# Substitutions in a minibinder against an ArsR family regulator

The target is an ArsR family transcriptional regulator from Terriglobus.

Target sequence: MRKPAAAEHLRQQCVPIFAALGDATRLSLMSKLGEEGEQSIQSLTQSTSVTRQAVTKHLHVLQRAGLVRCREQGRERHYGLAPNSLDSVRDYLEVIAQHWDETLLRLKAHAERK

Starting binder: MSEYEREILEAAESKGIEEAIEKAEKIVERIREDEEAEEDFGGMIRRVVRRLRRSSGSSSSSNTALLLIIYIFSKFMELLEEEEEEEE

Computed backbone of the complex, before any changes:
């Protein structure tokens, strides 16, 4: 019987969101966009300890995950939260919560092996 | 409401997202060492999400709480993925 298969499927469905949001800098960018709204890469960079090039790379990861969108305004690119991006995060959390018992069984199996 | 749910919500009210993340990492470690909390983590997620849905305003702390919860879960799942990669 393959109980771990359900936990594996849950991880596969959530990986793009977790990959995008499992990084402290990308979480900080999402938070700033949610609090302050659409803004330039230069404005976002001021709130981080990394280069503008690194911020741009992080924003591309978030964009590929569907969490932010880019709009050109004059000579600058501006980024904001994609429509319903936080609703999507909430929906994935509910999926996780519904399947947690299966995920936990897999984690317990690993812990007992150690 | 468990102590961990309250701590997550309080972390979301930190002055900066970096402080909130540090608090979330400490919460992750405590939950992982607490077998009862680890078993109830799905319930904690559902209860916090339901509370945040009832807050229909544009609260920045509720958005931060959602992000912190997904960050906490991501750290749990990173350990599982690392163990699978090591089990060639």
């Amino acid at each position: 019987m393959r109980k771990p298969a359900a936990a594996e499927h849950l991880r596969q469905q959530c990986v793009p969101i977790f990959a995008a949001l499992g990084d402290a800098t990308r979480l900080s960018l999402m938070s700033k966009l949610g609090e302050e709204g659409e803004q330039s890469i230069q404005s976002l960079t001021q709130s981080t300890s990394v280069t503008r090039q690194a911020v741009t790379k992080h924003l591309h990861v978030l964009q590929r995950a569907g969490l932010v969108r880019c709009r050109e305004q004059g000579r600058e690119r501006h980024y904001g939260l994609a429509p319903n991006s936080l609703d999507s995060v909430r929906d994935y959390l509910e999926v996780i919560a519904q399947h947690w018992d299966e995920t936990l069984l897999r984690l317990k199996a690993h812990a007992e092996r150690k | 409401m468990s102590e961990y749910e309250r701590e997550i919500l309080e972390a979301a009210e930190s002055k900066g997202i970096e402080e909130a993340i540090e608090k979330a990492e400490k919460i992750v470690e405590r939950i992982r060492e607490d077998e009862e909390a680890e078993e109830d983590f799905g319930g904690m997620i559902r209860r916090v999400v339901r509370r945040l849905r009832r807050s229909s305003g544009s609260s920045s702390s509720s958005n931060t709480a959602l992000l912190l919860i997904i960050y906490i879960f991501s750290k749990f799942m990173e350990l599982l993925e690392e163990e699978e990669e090591e089990e060639e």

Every structure and outcome here reflects how a prediction model saw the interface, and none was measured in a lab.

## Binder helix 4 and its neighbors

Trial 1 made E38Y, N63T and L66Y in the starting binder, the first parent. Binder E38 had hydrogen-bonded to target W100 through the backbone and touched L104, while binder N63 and L66 lay against target L86 and R90, respectively. Computed binding went down. The new residues kept those partners and Y38 also leaned on W100, so the contacts did not explain the loss.

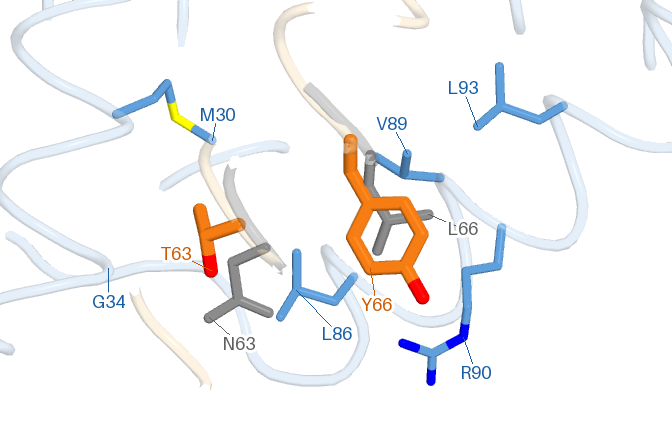
L66Y and N63T near target L86 and R90, with old side chains in gray, new ones in orange and target residues in blue. Each close-up shows one of several predicted models, with close polar atoms joined by dashes; the text goes by what most predictions agree on, which may be fewer bonds.

Trial 2 returned to binder N63 and L66, beside target L86 and R90, with N63F and L66W, and added S74A next to target F18. The design was predicted to bind more tightly and became the parent. F63 spread across target M30, G34, L81 and L86, while W66 and A74 kept their predecessors' partners. Covering more nonpolar surface may have helped, though no single substitution could be credited.

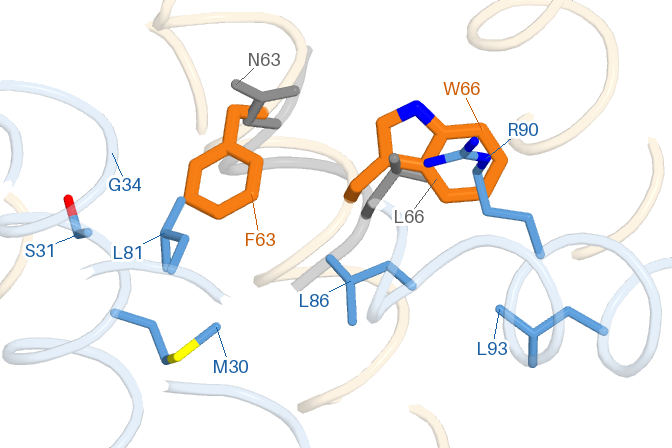
N63F and L66W with target M30, G34, L81, L86 and R90.

Trial 3 combined V49A, F73Q and M77E. Binder V49 had rested on target L93 and E94, F73 on target F18, L93 and I96, and M77 on target L107. This variant came out behind in the prediction. A49 made no steady contact, and Q73 and E77 reached only target F18. Putting polar groups against a hydrophobic surface was a likely cost.

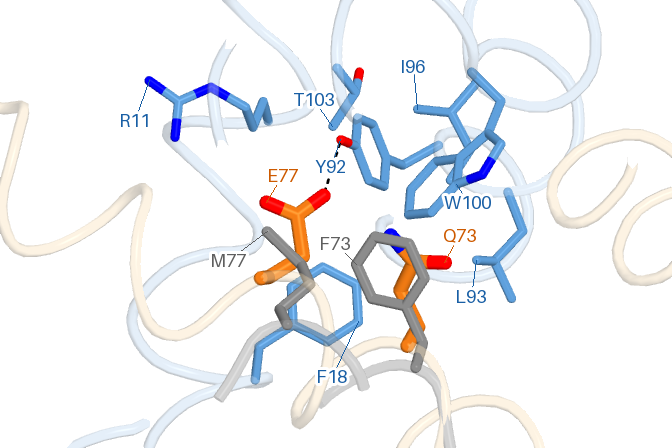
F73Q and M77E among target F18, Y92, L93 and I96.

Trial 4 tried R46L, I69W and M77F. Binder R46 had grazed target A97 and Q98, I69 had brushed target L93, and M77 had met target L107. A weaker binder was expected. L46 settled against target E94 and A97, but W69 found no steady partner and F77 only skimmed target Y92 and I96. The rings may have fitted less well than the side chains they replaced.

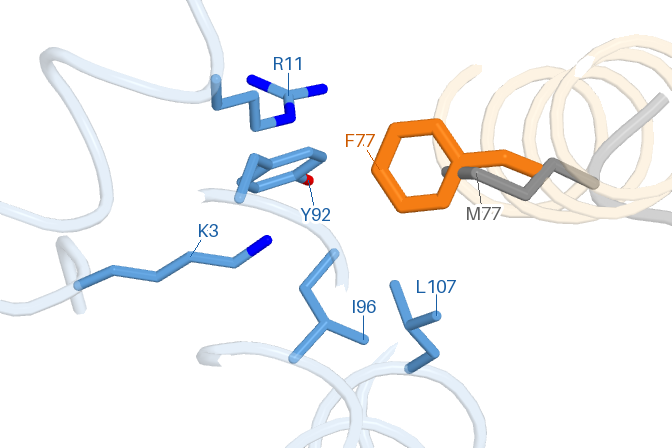
M77F with target Y92, I96 and L107.

## The binder's contacts from target A24 to W100 and beyond

Trial 5 introduced F41Y and R53Y. Binder F41 had lain against target W100, and R53 had formed salt bridges with target D91 and E94. Predicted binding fell. Y41 stayed on W100 and Y53 hydrogen-bonded to E94, but the salt bridges went, as did binder E38's bond to W100 and binder I45's contact with target L93. The added hydroxyl at 41 may have unsettled helix 3.

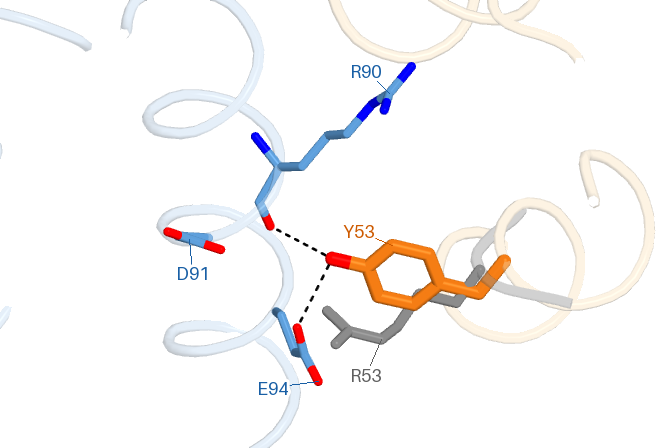
R53Y beside target R90, D91 and E94, with the old binder laid onto the new pose.

Trial 6 paired I21Y with R50N. Binder I21 had sat against target A24 and L27, whereas R50 had no steady partner. Computed binding dropped sharply. Y21 kept the same neighbors and N50 remained free, yet other binder contacts with target D23, D91 and L93 were lost. Tyrosine may have been too bulky here, although the contacts hardly accounted for so large a fall.

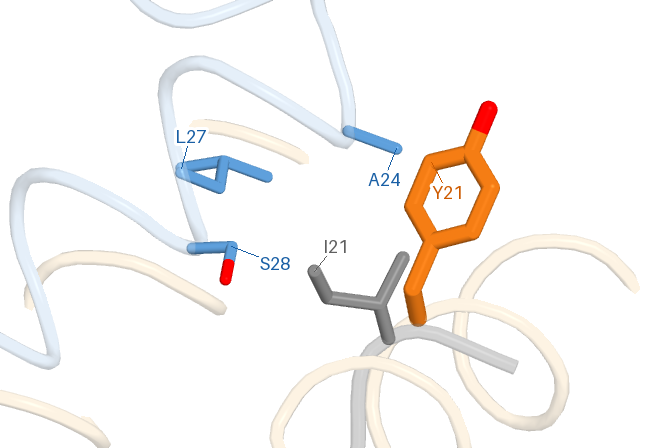
I21Y with target A24, L27 and S28.

Trial 7 made G42W, R46H and K75H. Binder G42 had lightly touched target A97 and W100, R46 had grazed target A97 and Q98, and K75 had hydrogen-bonded to the backbone of target G22. The design was predicted to bind more weakly. H75 kept that bond, H46 met target A97 and D101, and W42 pressed on target I96 and W100. However, the pose shifted, and binder E38 and F41 lost their hold on W100. Tryptophan probably took up room that glycine had left for the target.

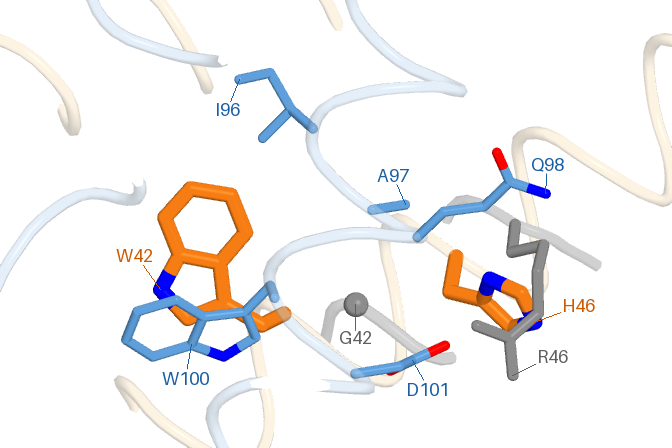
R46H and G42W near target I96, A97, W100 and D101.

Trial 8 tested R53A, at the binder arginine paired with target D91 and E94, and E84K, at a glutamate touching target A111. Computed binding stayed about level. A53 had no steady contact, and K84 only brushed target L107. The salt bridges thus seemed dispensable, perhaps because water competes well for exposed charges.

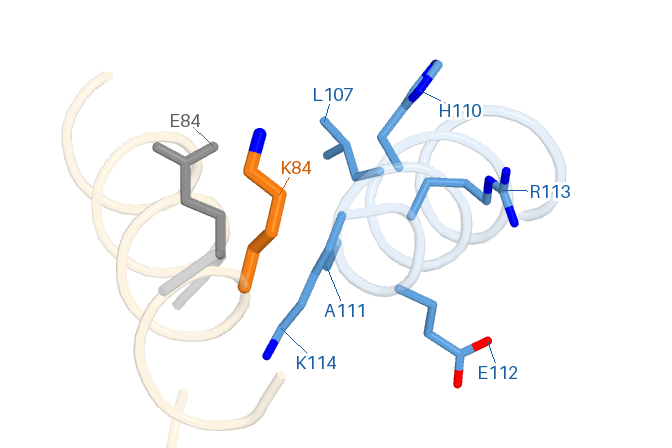
E84K near target L107, H110 and A111.

Trial 9 repeated F41Y, next to target W100, this time with E84Q, next to target A111. It came out behind the parent in the prediction. Q84 touched target L107 and A111, but Y41 made only faint contact with W100, and binder E38 and I45 again lost their links to target W100 and L93. The repetition cast suspicion on F41Y, though it was never tested alone.

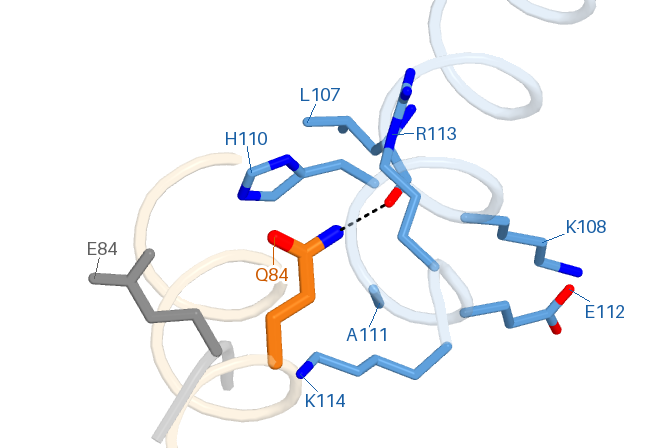
E84Q near target L107, K108 and A111.

Trial 10 replaced two binder phenylalanines that lay against target W100, through F41L and F76D. Computed binding declined. L41 scarcely reached W100, D76 made no steady contact, and the pose moved. The target's broad indole ring probably favored aromatic neighbors over a smaller or charged side chain.

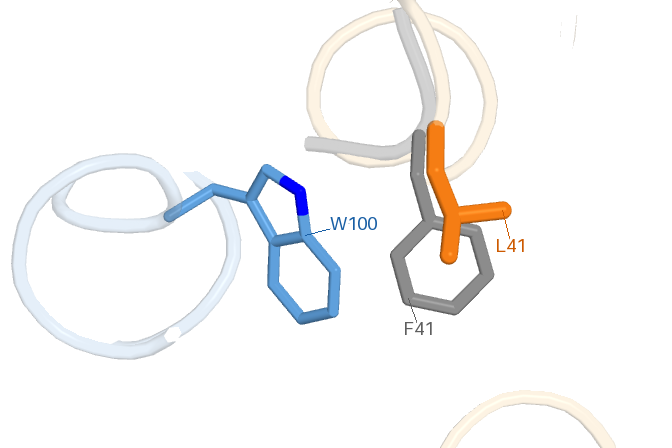
F41L beside target W100.

## Along binder helix 4

Trial 11 brought together F63I, A74G and E78I. Binder F63 had covered target M30, G34, L81 and L86, A74 had met target F18, and E78 had grazed target G22. The variant was expected to be a weaker binder. I63 lost M30, G74 nearly lost F18, and I78 found no steady partner. Glycine may have both thinned the packing and loosened the helix.

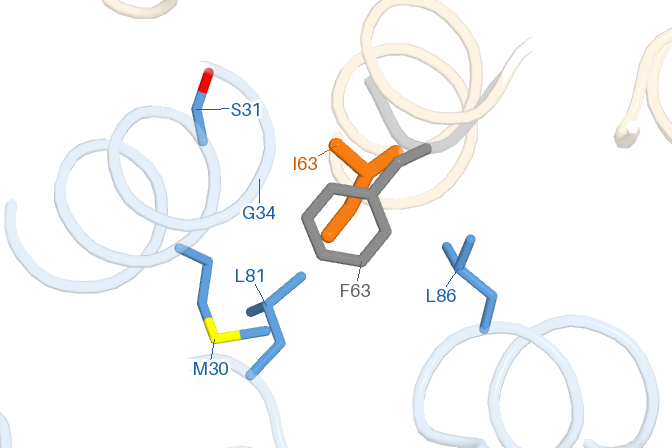
F63I with target M30, G34, L81 and L86.

Trial 12 made V49A, S60K and F73Y. Binder V49 had touched target L93 and E94, S60 had just reached target E35, and F73 had lain among target F18, L93 and I96. Computed binding went up, and this design became the parent. A49 kept L93, K60 rested against E35, and Y73 held F18 and I96 while adding a hydrogen bond to target Y92. Unlike glutamine in trial 3, which also came with V49A, tyrosine offered a polar group without giving up the ring, a plausible source of the gain.

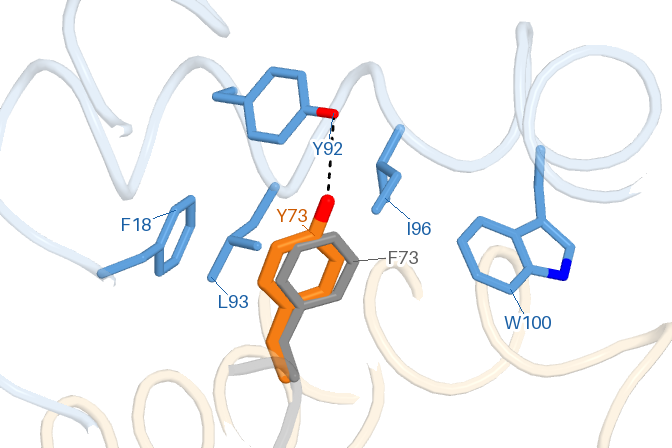
F73Y among target F18, Y92, L93 and I96.

Trial 13 applied K60G and W66L. Binder K60 had met target E35, and W66 had spanned target R90 and L93. The prediction was essentially unchanged. G60 lost E35, while L66 touched target L86 and R90 and binder I69 took up L93. Neither the lysine nor the tryptophan appeared essential, which pointed further toward Y73 in the preceding gain.

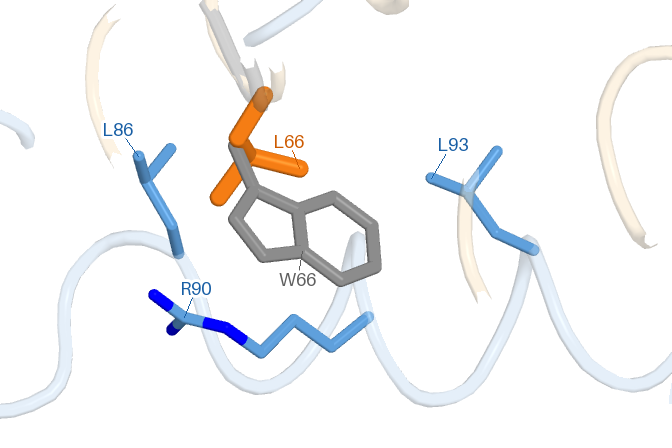
W66L with target L86, R90 and L93.

## Binder helix 3 beside target A97 and W100

Trial 14 combined G42Y and E87D. Binder G42 had sat lightly against target I96, A97 and W100, and E87 had skimmed target A111 and K114. Weaker binding was predicted. D87 had no steady partner, and although Y42 met W100, binder E38 and F41 lost their contacts with it. As with tryptophan, a ring at 42 seemed to displace its neighbors.

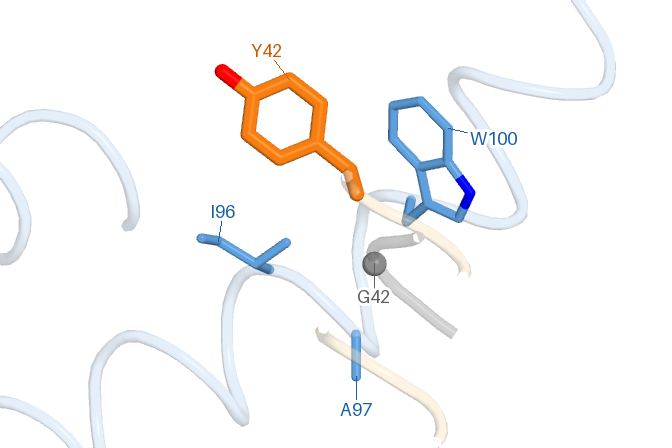
G42Y near target I96, A97 and W100.

Trial 15 introduced E38I and R46G. Binder E38 had a backbone hydrogen bond to target W100 and a salt bridge with target K108. Binder R46 had touched target E94 and A97 and bonded to the E94 backbone. The design came out ahead in the prediction and became the parent. I38 kept the bond to W100, G46 only grazed target L93, E94 and I96, and binder R50 took over the bond to E94. Removing bulk at 46 may have let the helix sit closer, consistent with the setbacks involving leucine and histidine, but E38I could also have contributed.

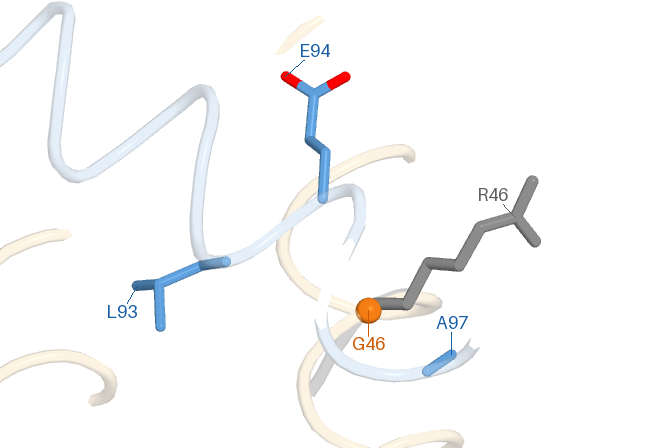
R46G with target L93, E94 and A97.

## Binder helix 4 facing target L27 and L86

Trial 16 tried R50Y, F63D and E88I. Binder R50 had bonded to the backbone of target E94, F63 had covered target G34, L81 and L86, and E88 had brushed target H110 and K114. Computed binding hardly moved. Y50 only grazed E94, and neither D63 nor I88 made steady contact. The contacts did not explain this tolerance, which argued against F63 being essential in this parent.

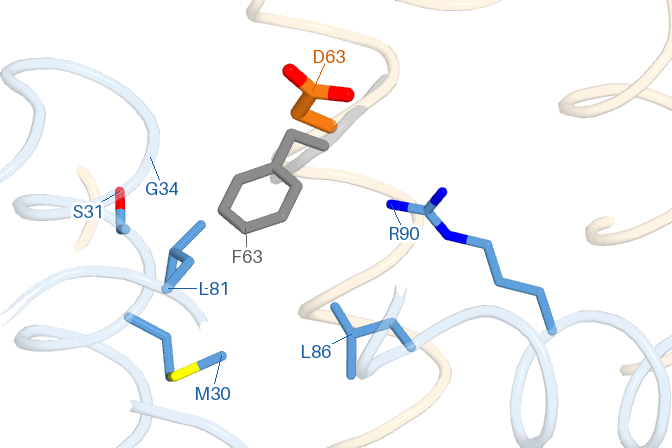
F63D near target G34, L81 and L86.

Trial 17 made S62K and L79A, at binder positions with no steady target contact. The variant was predicted to bind about as well as the parent. Neither new residue engaged the target, which probably explained the lack of effect.

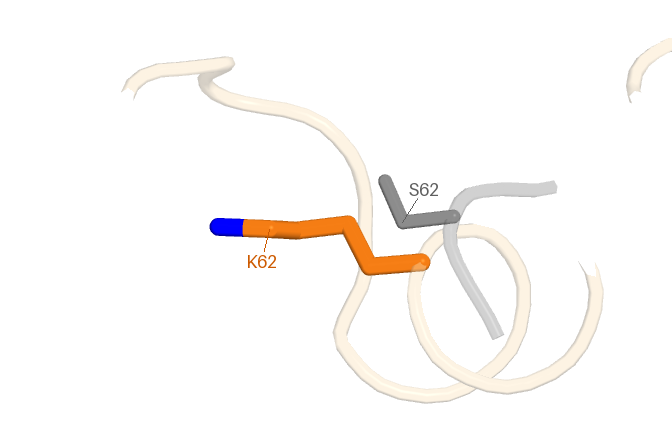
S62K, with no target residue close enough to be drawn.

Trial 18 paired T64Q with I70T. Binder T64 had no steady partner, while I70 had nestled among target F18, L21, L86 and V89. Predicted binding held roughly steady. Q64 brushed target S31, and T70 kept its partners except L86. Threonine, branched like isoleucine, apparently preserved enough of the shape.

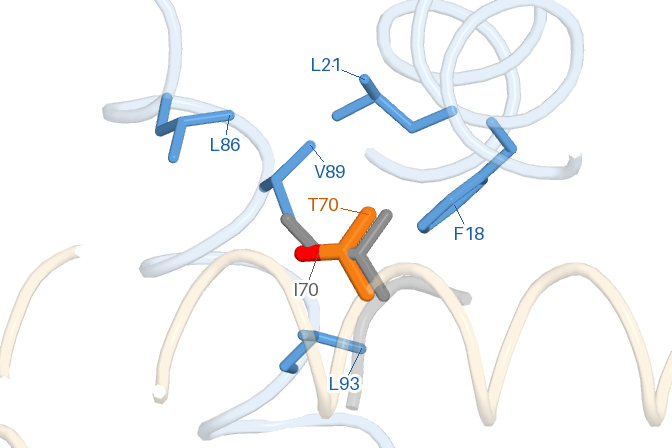
I70T among target F18, L21, L86 and V89.

Trial 19 tested A49P and L67E. Binder A49 had rested on target L93 and E94, and L67 on target L27, M30 and S31. Computed binding fell steeply, and the binder could no longer be placed reliably on the target. Proline can break a helix, and glutamate would bring a charge into a largely nonpolar contact, so either could have been responsible.

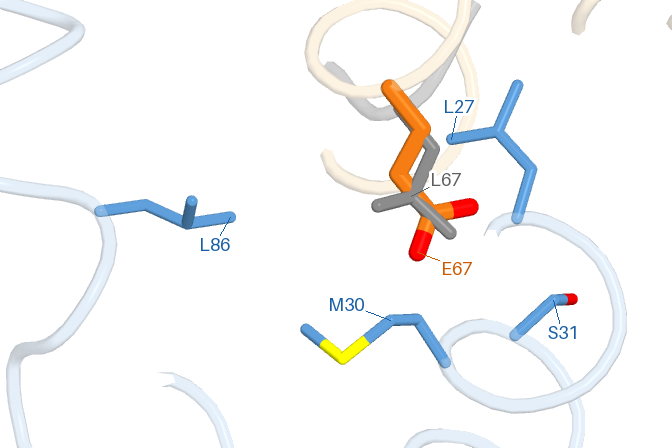
L67E with target L27, M30 and S31.

## What the predictions favor at this interface

The best design came from trial 15 and carried E38I, R46G, V49A, S60K, N63F, L66W, F73Y and S74A. It was predicted to bind far more tightly than the starting binder, with a confidently modelled interface.

Final binder: MSEYEREILEAAESKGIEEAIEKAEKIVERIREDEEAIEDFGGMIGRVARRLRRSSGSSKSSFTAWLLIIYIYAKFMELLEEEEEEEE

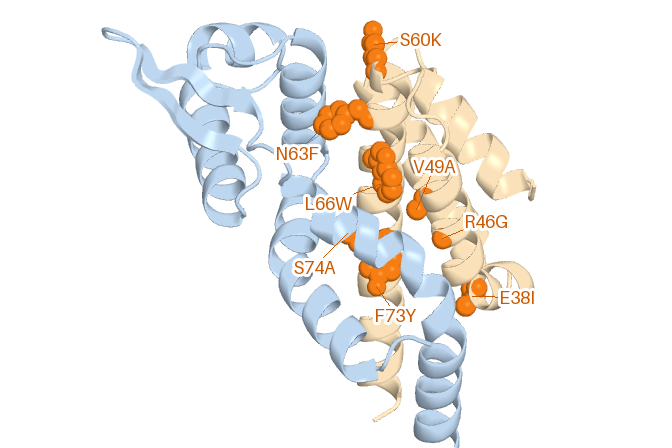
The final complex, with the target in pale blue, the binder in pale orange and side chains that differ from the start as orange spheres.

Because substitutions always came in groups, the preferences at single positions are inferences. The predictions favored a largely hydrophobic binder face. Binder I21 and L67 covered the area around target L27, a branched side chain at 70 and alanine at 74 met target F18, and I45 lay on target L93. Tyrosine at binder 73 combined packing against target F18 and I96 with a hydrogen bond to Y92. Target W100 was best served by binder F41, F76 and M77, along with the backbone bond from position 38.

On binder helix 3, the predictions favored glycine at 42 and 46 and accepted alanine at 49. Binder positions 53, 60, 62, 63, 66, 79 and 84 each tolerated a very different side chain in at least one trial, so their contacts, where present, seemed less decisive.

The predictions argued against rings at binder 21 and 42, replacing F41, polar side chains without a ring at 73, acidic residues at 67, 76 or 77, and proline at 49 or glycine at 74 within the helices.